The starting design is a 92-residue helical minibinder directed at a DNA-binding protein from Gemmatimonadota. All structures and effects described here are model predictions, untested by experiment.

Target: MYRSVLLAFLAIAAATPPVHAQESRVTPLARARELGAGATVLVEGVVSVPPGVFDGGFAIQDQTAGIWVLPSANPVQLRVGQRVRVQGTLDEPNGQLAIMPAAIGPLGDRDPPAPREVQTGGLGESQEGWLVKIRGRVAGEVANDEPWGWKVMVDDGSGAVLVFVDAETNVDVTQLRPGDTVEVTGFAGQYGDRYEVIPRAQVDVKVIPPGSTLTRH

Starting design: MKKDSLKDIFKYFKKFLKKIFKFFRKSPDSKSKKFLKRLADELSNAFYKFKRAHRYKGENTEEMMEKLVKAFKKLEQVLDEVLQKLKKEKDK

This is the structural model for those sequences.
Amino acid sequence: MYRSVLLAFLAIAAATPPVHAQESRVTPLARARELGAGATVLVEGVVSVPPGVFDGGFAIQDQTAGIWVLPSANPVQLRVGQRVRVQGTLDEPNGQLAIMPAAIGPLGDRDPPAPREVQTGGLGESQEGWLVKIRGRVAGEVANDEPWGWKVMVDDGSGAVLVFVDAETNVDVTQLRPGDTVEVTGFAGQYGDRYEVIPRAQVDVKVIPPGSTLTRH
Amino acid sequence: MKKDSLKDIFKYFKKFLKKIFKFFRKSPDSKSKKFLKRLADELSNAFYKFKRAHRYKGENTEEMMEKLVKAFKKLEQVLDEVLQKLKKEKDK
Repeated sequence: MYRSVLLAFLAIAAATPPVHAQESRVTPLARARELGAGATVLVEGVVSVPPGVFDGGFAIQDQTAGIWVLPSANPVQLRVGQRVRVQGTLDEPNGQLAIMPAAIGPLGDRDPPAPREVQTGGLGESQEGWLVKIRGRVAGEVANDEPWGWKVMVDDGSGAVLVFVDAETNVDVTQLRPGDTVEVTGFAGQYGDRYEVIPRAQVDVKVIPPGSTLTRH
Repeated sequence: MKKDSLKDIFKYFKKFLKKIFKFFRKSPDSKSKKFLKRLADELSNAFYKFKRAHRYKGENTEEMMEKLVKAFKKLEQVLDEVLQKLKKEKDK
């Protein structure tokens, strides 16, 4: 029964062996990231990007690092701030290290993770996988990337970074105009040597009115 | 290829996932459910990789998109055949 369906599916994507669950200690995310693609890991973190927001996956972080968890059709109900244990195999699709989950175990709640404040020019490998916050000016017109979403460059003077507004989030981009000051919270993603910030919801994208004075740190 | 062809790929992906989940709910045993869940997970992962590749490299991916649409249509036909066979076995 399943052979024809499995064979046709393999023509669409590279075959990935099923992940085998292994008994191991919980590994800090920074240590798991050092092991690299192919390693089987058991990790814990707090949900920073919940399932159902974009790309079918979710993100977790601990005190050492953050990481993406690849799409699963498993209807796991996870909220921002929820603790979760993930067992799986590391993969690096398009240069972004991520966990291919074999098992996802919800745990108790914690406070939502605070985003890391970073400069727009400082988005790089050390920030990938974290929930970050940037603040800067919209550098140019919002670019249409439908059906996937919208692209906008944000620059605080240290170098521009791409903010990718995924269509699945329903974030309204019509208020973003060149020169606007914006504060964006989102997942720090990577493709090859390029980095981006992907907001999760409308609250993650704040336009700062002209002449407004904000608290400084 | 135009944005309409990308919308077609997304439409077929969602349609196929819905069909897998419909079959999942009707499955009589845990072995069939585990297989269908794994298939849905693999398809979701493949679409994730495709979407990201298209977003970053994408302006000349029309041939790849056409091939992907054809593969989804073929896979849908195979799944329909499997569902019909299961209906016949259930009706016995």

The binder lays its second helix across a surface formed mostly by the target's loops and strands. The early part of this helix runs beside the target's Pro71 to Asn74. Further along, the binder's Phe47, Phe50 and His54 gather around the target's Trp148, and the end of the helix reaches the target's Tyr191, Arg194 and Glu196. The first helix adds contacts with the target's Ala73 and Pro147. Each trial is compared with the parent, the best design up to that point.

Trial 1, K49Y+R52H, is predicted to bind far more weakly. In the parent's second helix, Lys49 forms a salt bridge with the target's Asp91 and rests against Pro93. The binder's Arg52 hydrogen-bonds to the target's Gln96 and the backbone of Gln190, and touches Tyr191. Tyrosine has no positive charge, and histidine lacks arginine's reach, so either change could be costly. The variant cannot be placed reliably on the target, and the starting design remains the parent.

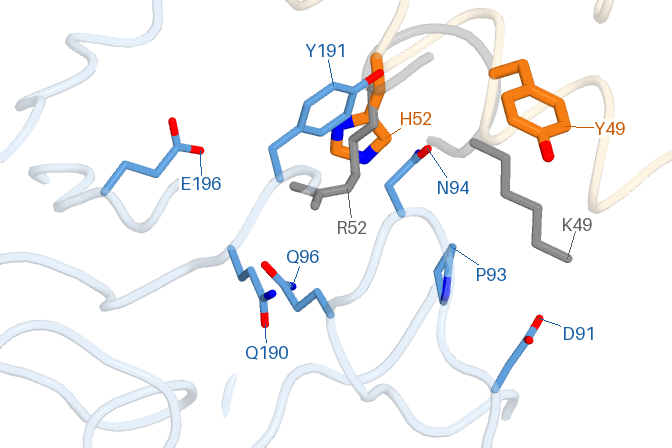
K49Y+R52H near the target's Asp91, Pro93, Gln96 and Tyr191, with old side chains in gray, new ones in orange and target residues in blue. The close-ups each come from a single predicted structure, whose polar contacts are dashed; a bond that most other predictions lack is treated as absent in the text.

In trial 2, A46Y+K49L is expected to reduce affinity sharply, and the pair is dropped. The binder's Ala46, in the second helix, only grazes the target's Ile12, and a tyrosine may be too large there. Leucine at 49 cannot keep the salt bridge to the target's Asp91. The model finds no convincing bound arrangement, and the two effects cannot be separated.

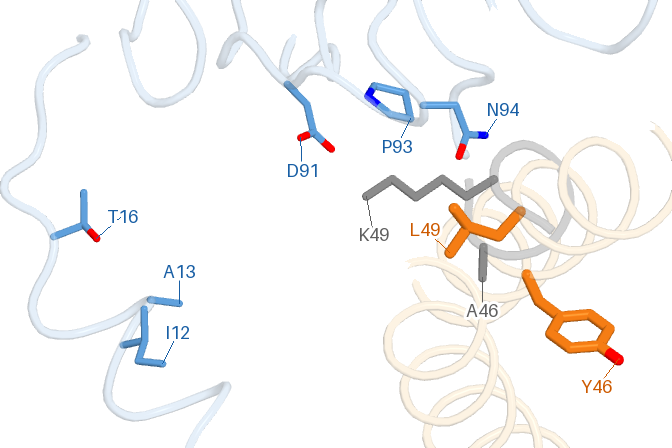
A46Y+K49L with the target's Ile12, Asp91 and Pro93.

Trial 3 makes the single change A40L, which is predicted to be beneficial. Alanine at this second-helix position hardly reaches the target's Ala73, whereas leucine settles against it. The binder also shifts, and its Lys37 gains a hydrogen bond to the target's Ser72. The longer nonpolar side chain probably closes a gap beside this loop, although the repositioning may contribute. A40L is carried forward.

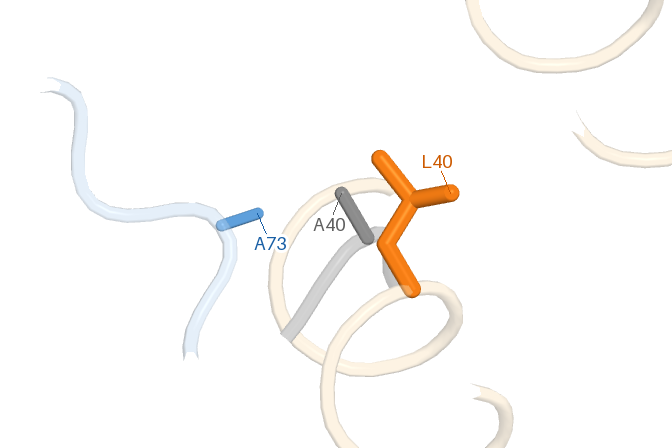
A40L beside the target's Ala73.

With G58D+K90A, trial 4 is predicted to bind more tightly. Gly58, in the binder's loop after the second helix, has no lasting contact with the target. Aspartate there lies against the target's Tyr191 and hydrogen-bonds to it, and the binder shifts again. Position 90, in the third helix, makes no stable contact as either lysine or alanine. The new hydrogen bond is the likelier source of the gain, but neither change is tried alone. Both join the parent.

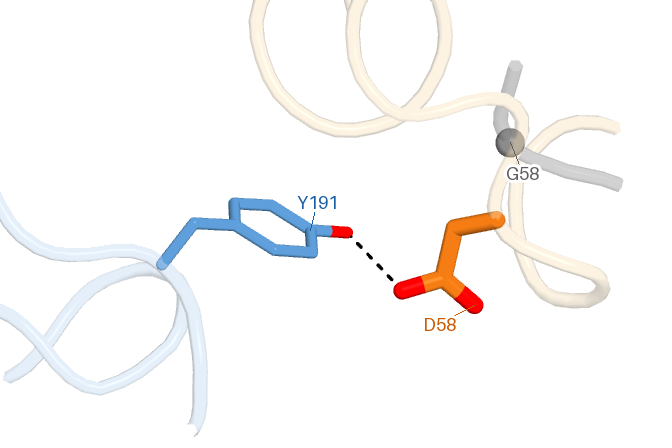
G58D next to the target's Tyr191.

Trial 5 combines K7D+K51F+A53I and is predicted to be strongly deleterious. The parent's Lys51, in the second helix, forms salt bridges with the target's Asp55, Asp166 and Glu168 while lying along Trp148. Phenylalanine offers that acidic cluster no countercharge. The binder's Lys7 has no persistent target contact in this parent, and its Ala53 only brushes the target's Tyr191. Losing Lys51 is thus the most plausible cause, though it is not isolated. No dependable complex emerges, and the parent stays.

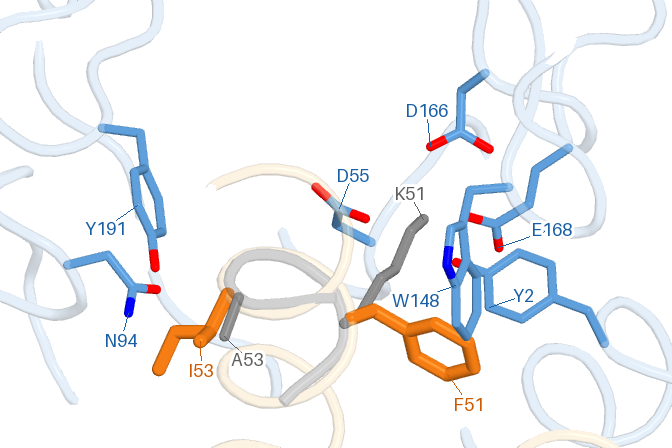
K51F+A53I, with the variant overlaid on the parent's pose, near the target's Asp55, Trp148, Asp166, Glu168 and Tyr191.

For trial 6, F50V+K51V, the predicted binding is much weaker. Both of the original binder residues touch the target's Trp148. Valine is short and branches close to the backbone, so it would cover less of the tryptophan ring from either position, and at 51 it also gives up the salt bridges. The variant's placement is uncertain, and it is set aside.

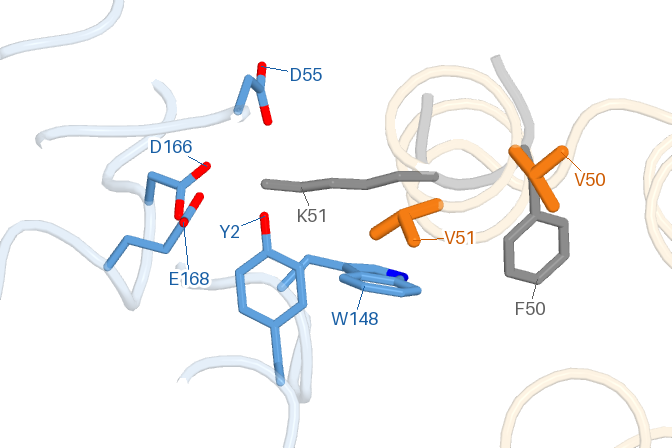
F50V+K51V, superimposed on the parent's pose, with the target's Trp148, Asp55, Asp166 and Glu168.

F13L+K51Y, in trial 7, is expected to reduce affinity greatly. The binder's Phe13, in the first helix, has no regular contact with the target, which points toward position 51. A tyrosine hydroxyl can donate a hydrogen bond, but it is probably a poor substitute for a positive charge among the target's carboxylates. The model gives no trustworthy docking, and neither change is kept.

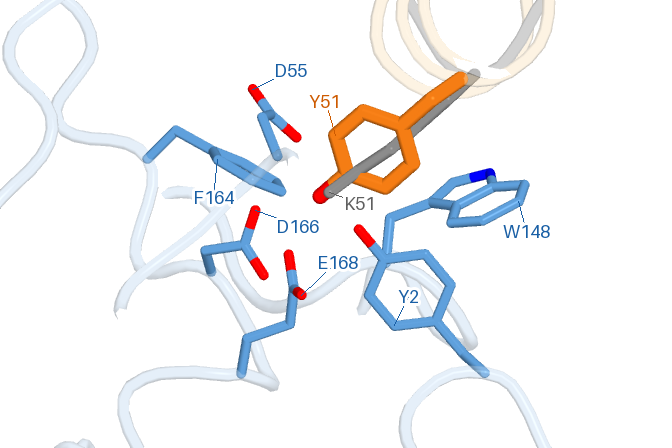
K51Y, laid onto the parent's pose, among the target's Asp55, Trp148, Asp166 and Glu168.

Trial 8 tests K49E+K51N, and the variant is predicted to bind far more weakly. Glutamate puts a negative charge where the binder's Lys49 pairs with the target's Asp91. Asparagine at 51 is polar, but short and neutral. Both changes plausibly spoil the charge match, and with no reliable complex their shares are unknown. The parent is unchanged.

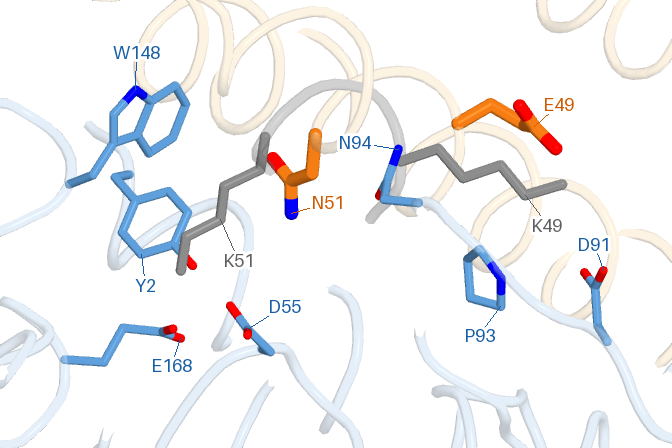
K49E+K51N, overlaid on the parent's pose, with the target's Asp55, Asp91, Pro93, Trp148 and Glu168.

In trial 9, S44L is expected to enhance affinity. The binder's Ser44 touches only the target's Pro71, while leucine extends along Pro71, Ser72 and Ala73. It sits one helical turn from the binder's Leu40, so the two probably form a continuous nonpolar patch against this target loop. S44L becomes part of the parent.

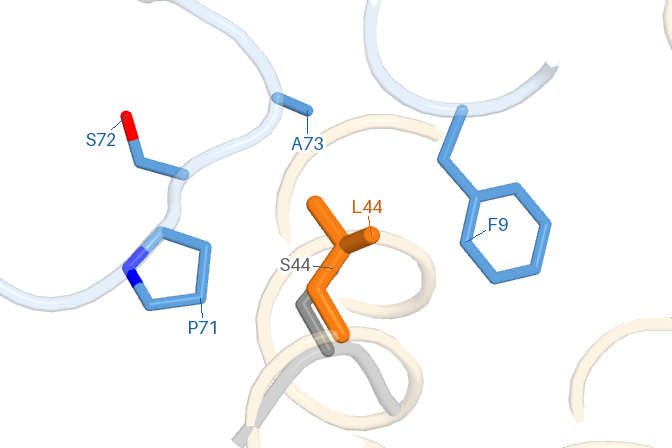
S44L against the target's Pro71, Ser72 and Ala73.

Trial 10, K51D alone, is predicted to be severely deleterious. It replaces the partner of the target's Asp55, Asp166 and Glu168 with another acid, which should turn attraction into repulsion, and it shortens the chain that lies along Trp148. The binder no longer finds a well-defined position, so Lys51 stays. This change reverses the charge instead of merely removing it, but together with the neutral replacements it suggests that the site needs a long, positive side chain.

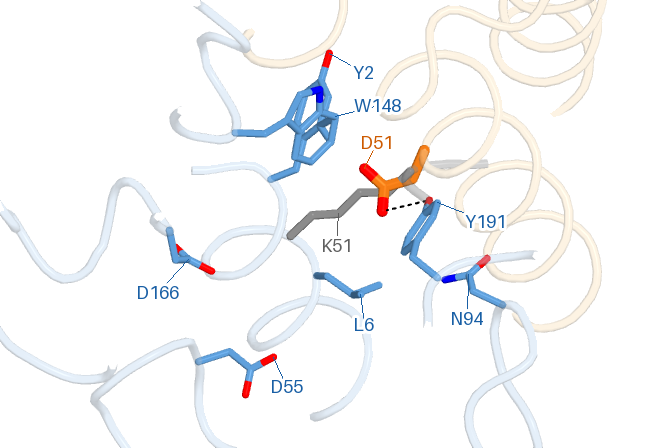
K51D with the target's Asp55, Trp148 and Asp166.

The changes in trial 11, N45S+F47D+Y48F, are expected to reduce affinity by a wide margin. In the parent, Asn45 only skims the target's Leu70 and Pro71, and Phe47 leans on the target's Trp148. The binder's Tyr48 nestles among the target's Asp55, Trp68, Leu70, Pro71 and Pro93 and hydrogen-bonds to Gln96. Aspartate at 47 trades an aromatic contact for a charge, and phenylalanine at 48 lacks the hydroxyl. Either could explain the loss. The bound arrangement is unresolved, and none of the changes is retained.

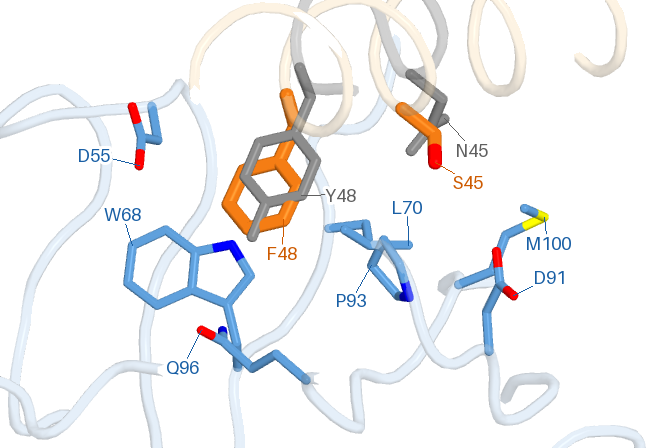
N45S+Y48F near the target's Asp55, Trp68, Leu70, Pro93 and Gln96.

Trial 12 brings Y48F+D58H, predicted to bind much more weakly. Phenylalanine keeps the ring at 48 but cannot make the side-chain hydrogen bond to the target's Gln96, and histidine may not reproduce the bond from the binder's Asp58 to the target's Tyr191. No credible complex is found, and the parent stands. Both variants carrying Y48F fare badly, which implicates the hydroxyl, although other changes accompany it each time.

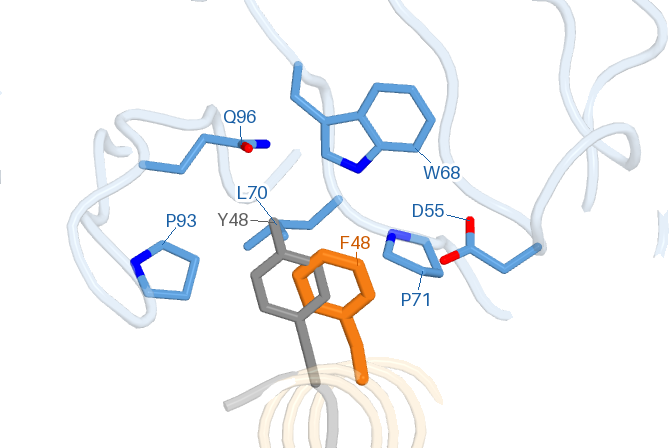
Y48F among the target's Asp55, Trp68, Leu70, Pro71, Pro93 and Gln96.

In trial 13, F13N+L43Y+K74F is predicted to be beneficial. These positions lie in the binder's first, second and third helices, respectively, and none holds a lasting target contact in either the parent or the variant. New contacts appear elsewhere: the binder's Phe21 meets the target's Pro75, its Lys37 hydrogen-bonds to the target's Asn74, and its Arg52 bonds to the backbone of the target's Pro93. Altered packing within the binder might be responsible, but the contacts do not show how, or which change matters. All three are carried forward.

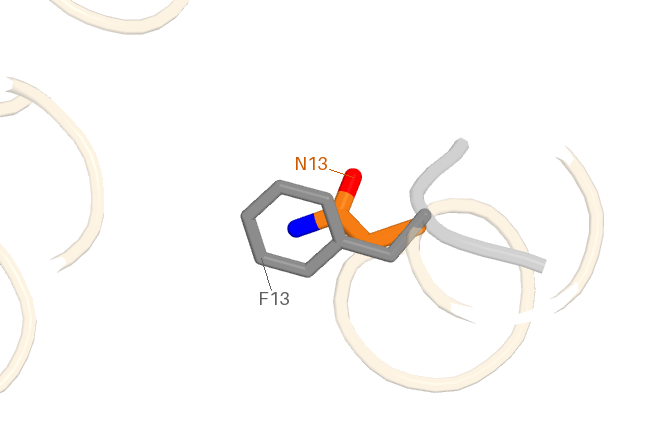
F13N, with the parent laid onto the new pose and no target residue near enough to be drawn.

Y56F, in trial 14, is predicted to be neutral. At the end of the second helix, the binder's Tyr56 lies against the target's Tyr191, Arg194 and Glu196 and hydrogen-bonds to Glu196. Phenylalanine loses that bond but keeps the ring contacts, and a backbone hydrogen bond to the target's Arg194 appears. The ring seems to do most of the work here. The parent keeps its tyrosine.

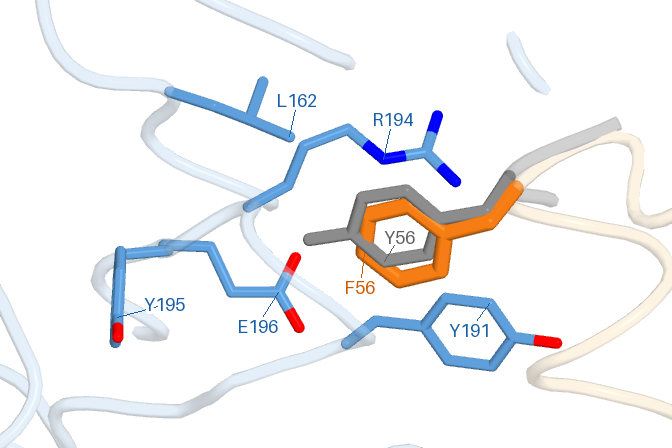
Y56F beside the target's Tyr191, Arg194 and Glu196.

Trial 15, K3L, is expected to leave affinity about the same. The binder's Lys3, at the start of the first helix, makes only glancing contact with the target's Asn144 and Glu146, and leucine makes no consistent contact. There is apparently little to lose at this edge, and the change is not adopted.

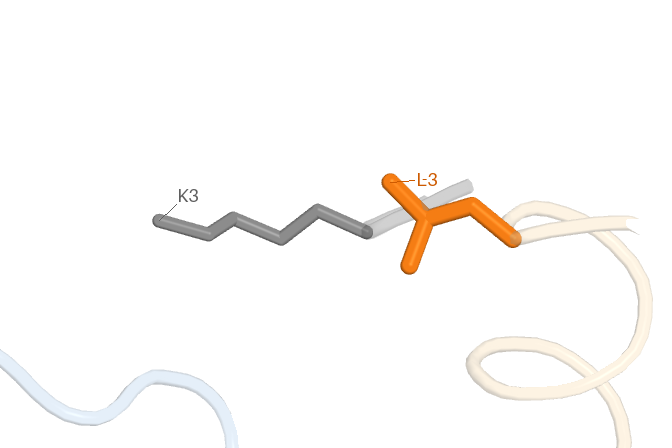
K3L, with the parent overlaid on the new pose and no target residue close enough to show.

The best design is the one from trial 13, carrying F13N+A40L+L43Y+S44L+G58D+K74F+K90A. It is predicted to bind far more tightly than the starting design, and its interface is modelled with confidence.

Final design: MKKDSLKDIFKYNKKFLKKIFKFFRKSPDSKSKKFLKRLLDEYLNAFYKFKRAHRYKDENTEEMMEKLVKAFKFLEQVLDEVLQKLKKEADK

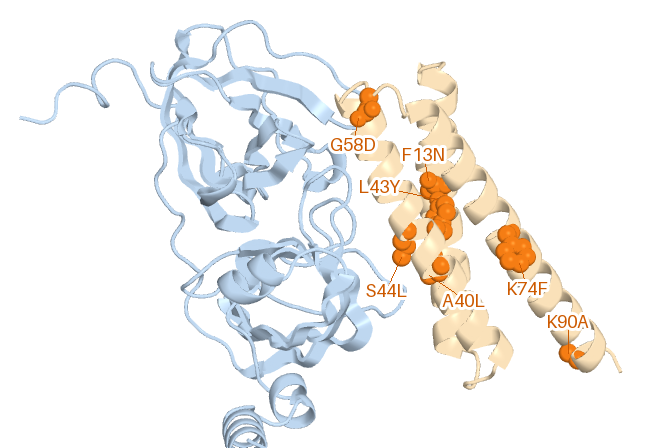
The final complex, with the target in pale blue, the binder in pale orange and the side chains that differ from the start as orange spheres.

For this target, the predictions favor a helix with a long, positive side chain at binder position 51, facing the target's Asp55, Asp166 and Glu168. They favor leucines at 40 and 44 against the target's Pro71 to Ala73, and keeping the aromatic rings at 47 and 50 around the target's Trp148. Tyrosine at 48 and arginine at 52 supply hydrogen bonds around the target's Pro93, Gln96 and Gln190, though neither is varied alone. Position 56 accepts tyrosine or phenylalanine, and aspartate at 58 appears to suit the target's Tyr191. The binder's His54 and Arg55 also contact the target's Trp148, with Arg55 bridging to Glu196, but they remain untested.

The predictions argue most clearly against an acid at 51. They also go against every combination that neutralizes that position, removes the hydroxyl at 48 or replaces Lys49. The case for Lys49 is less certain, since it is never changed alone and, in the final complex, touches the target's Pro93 without the salt bridge to Asp91.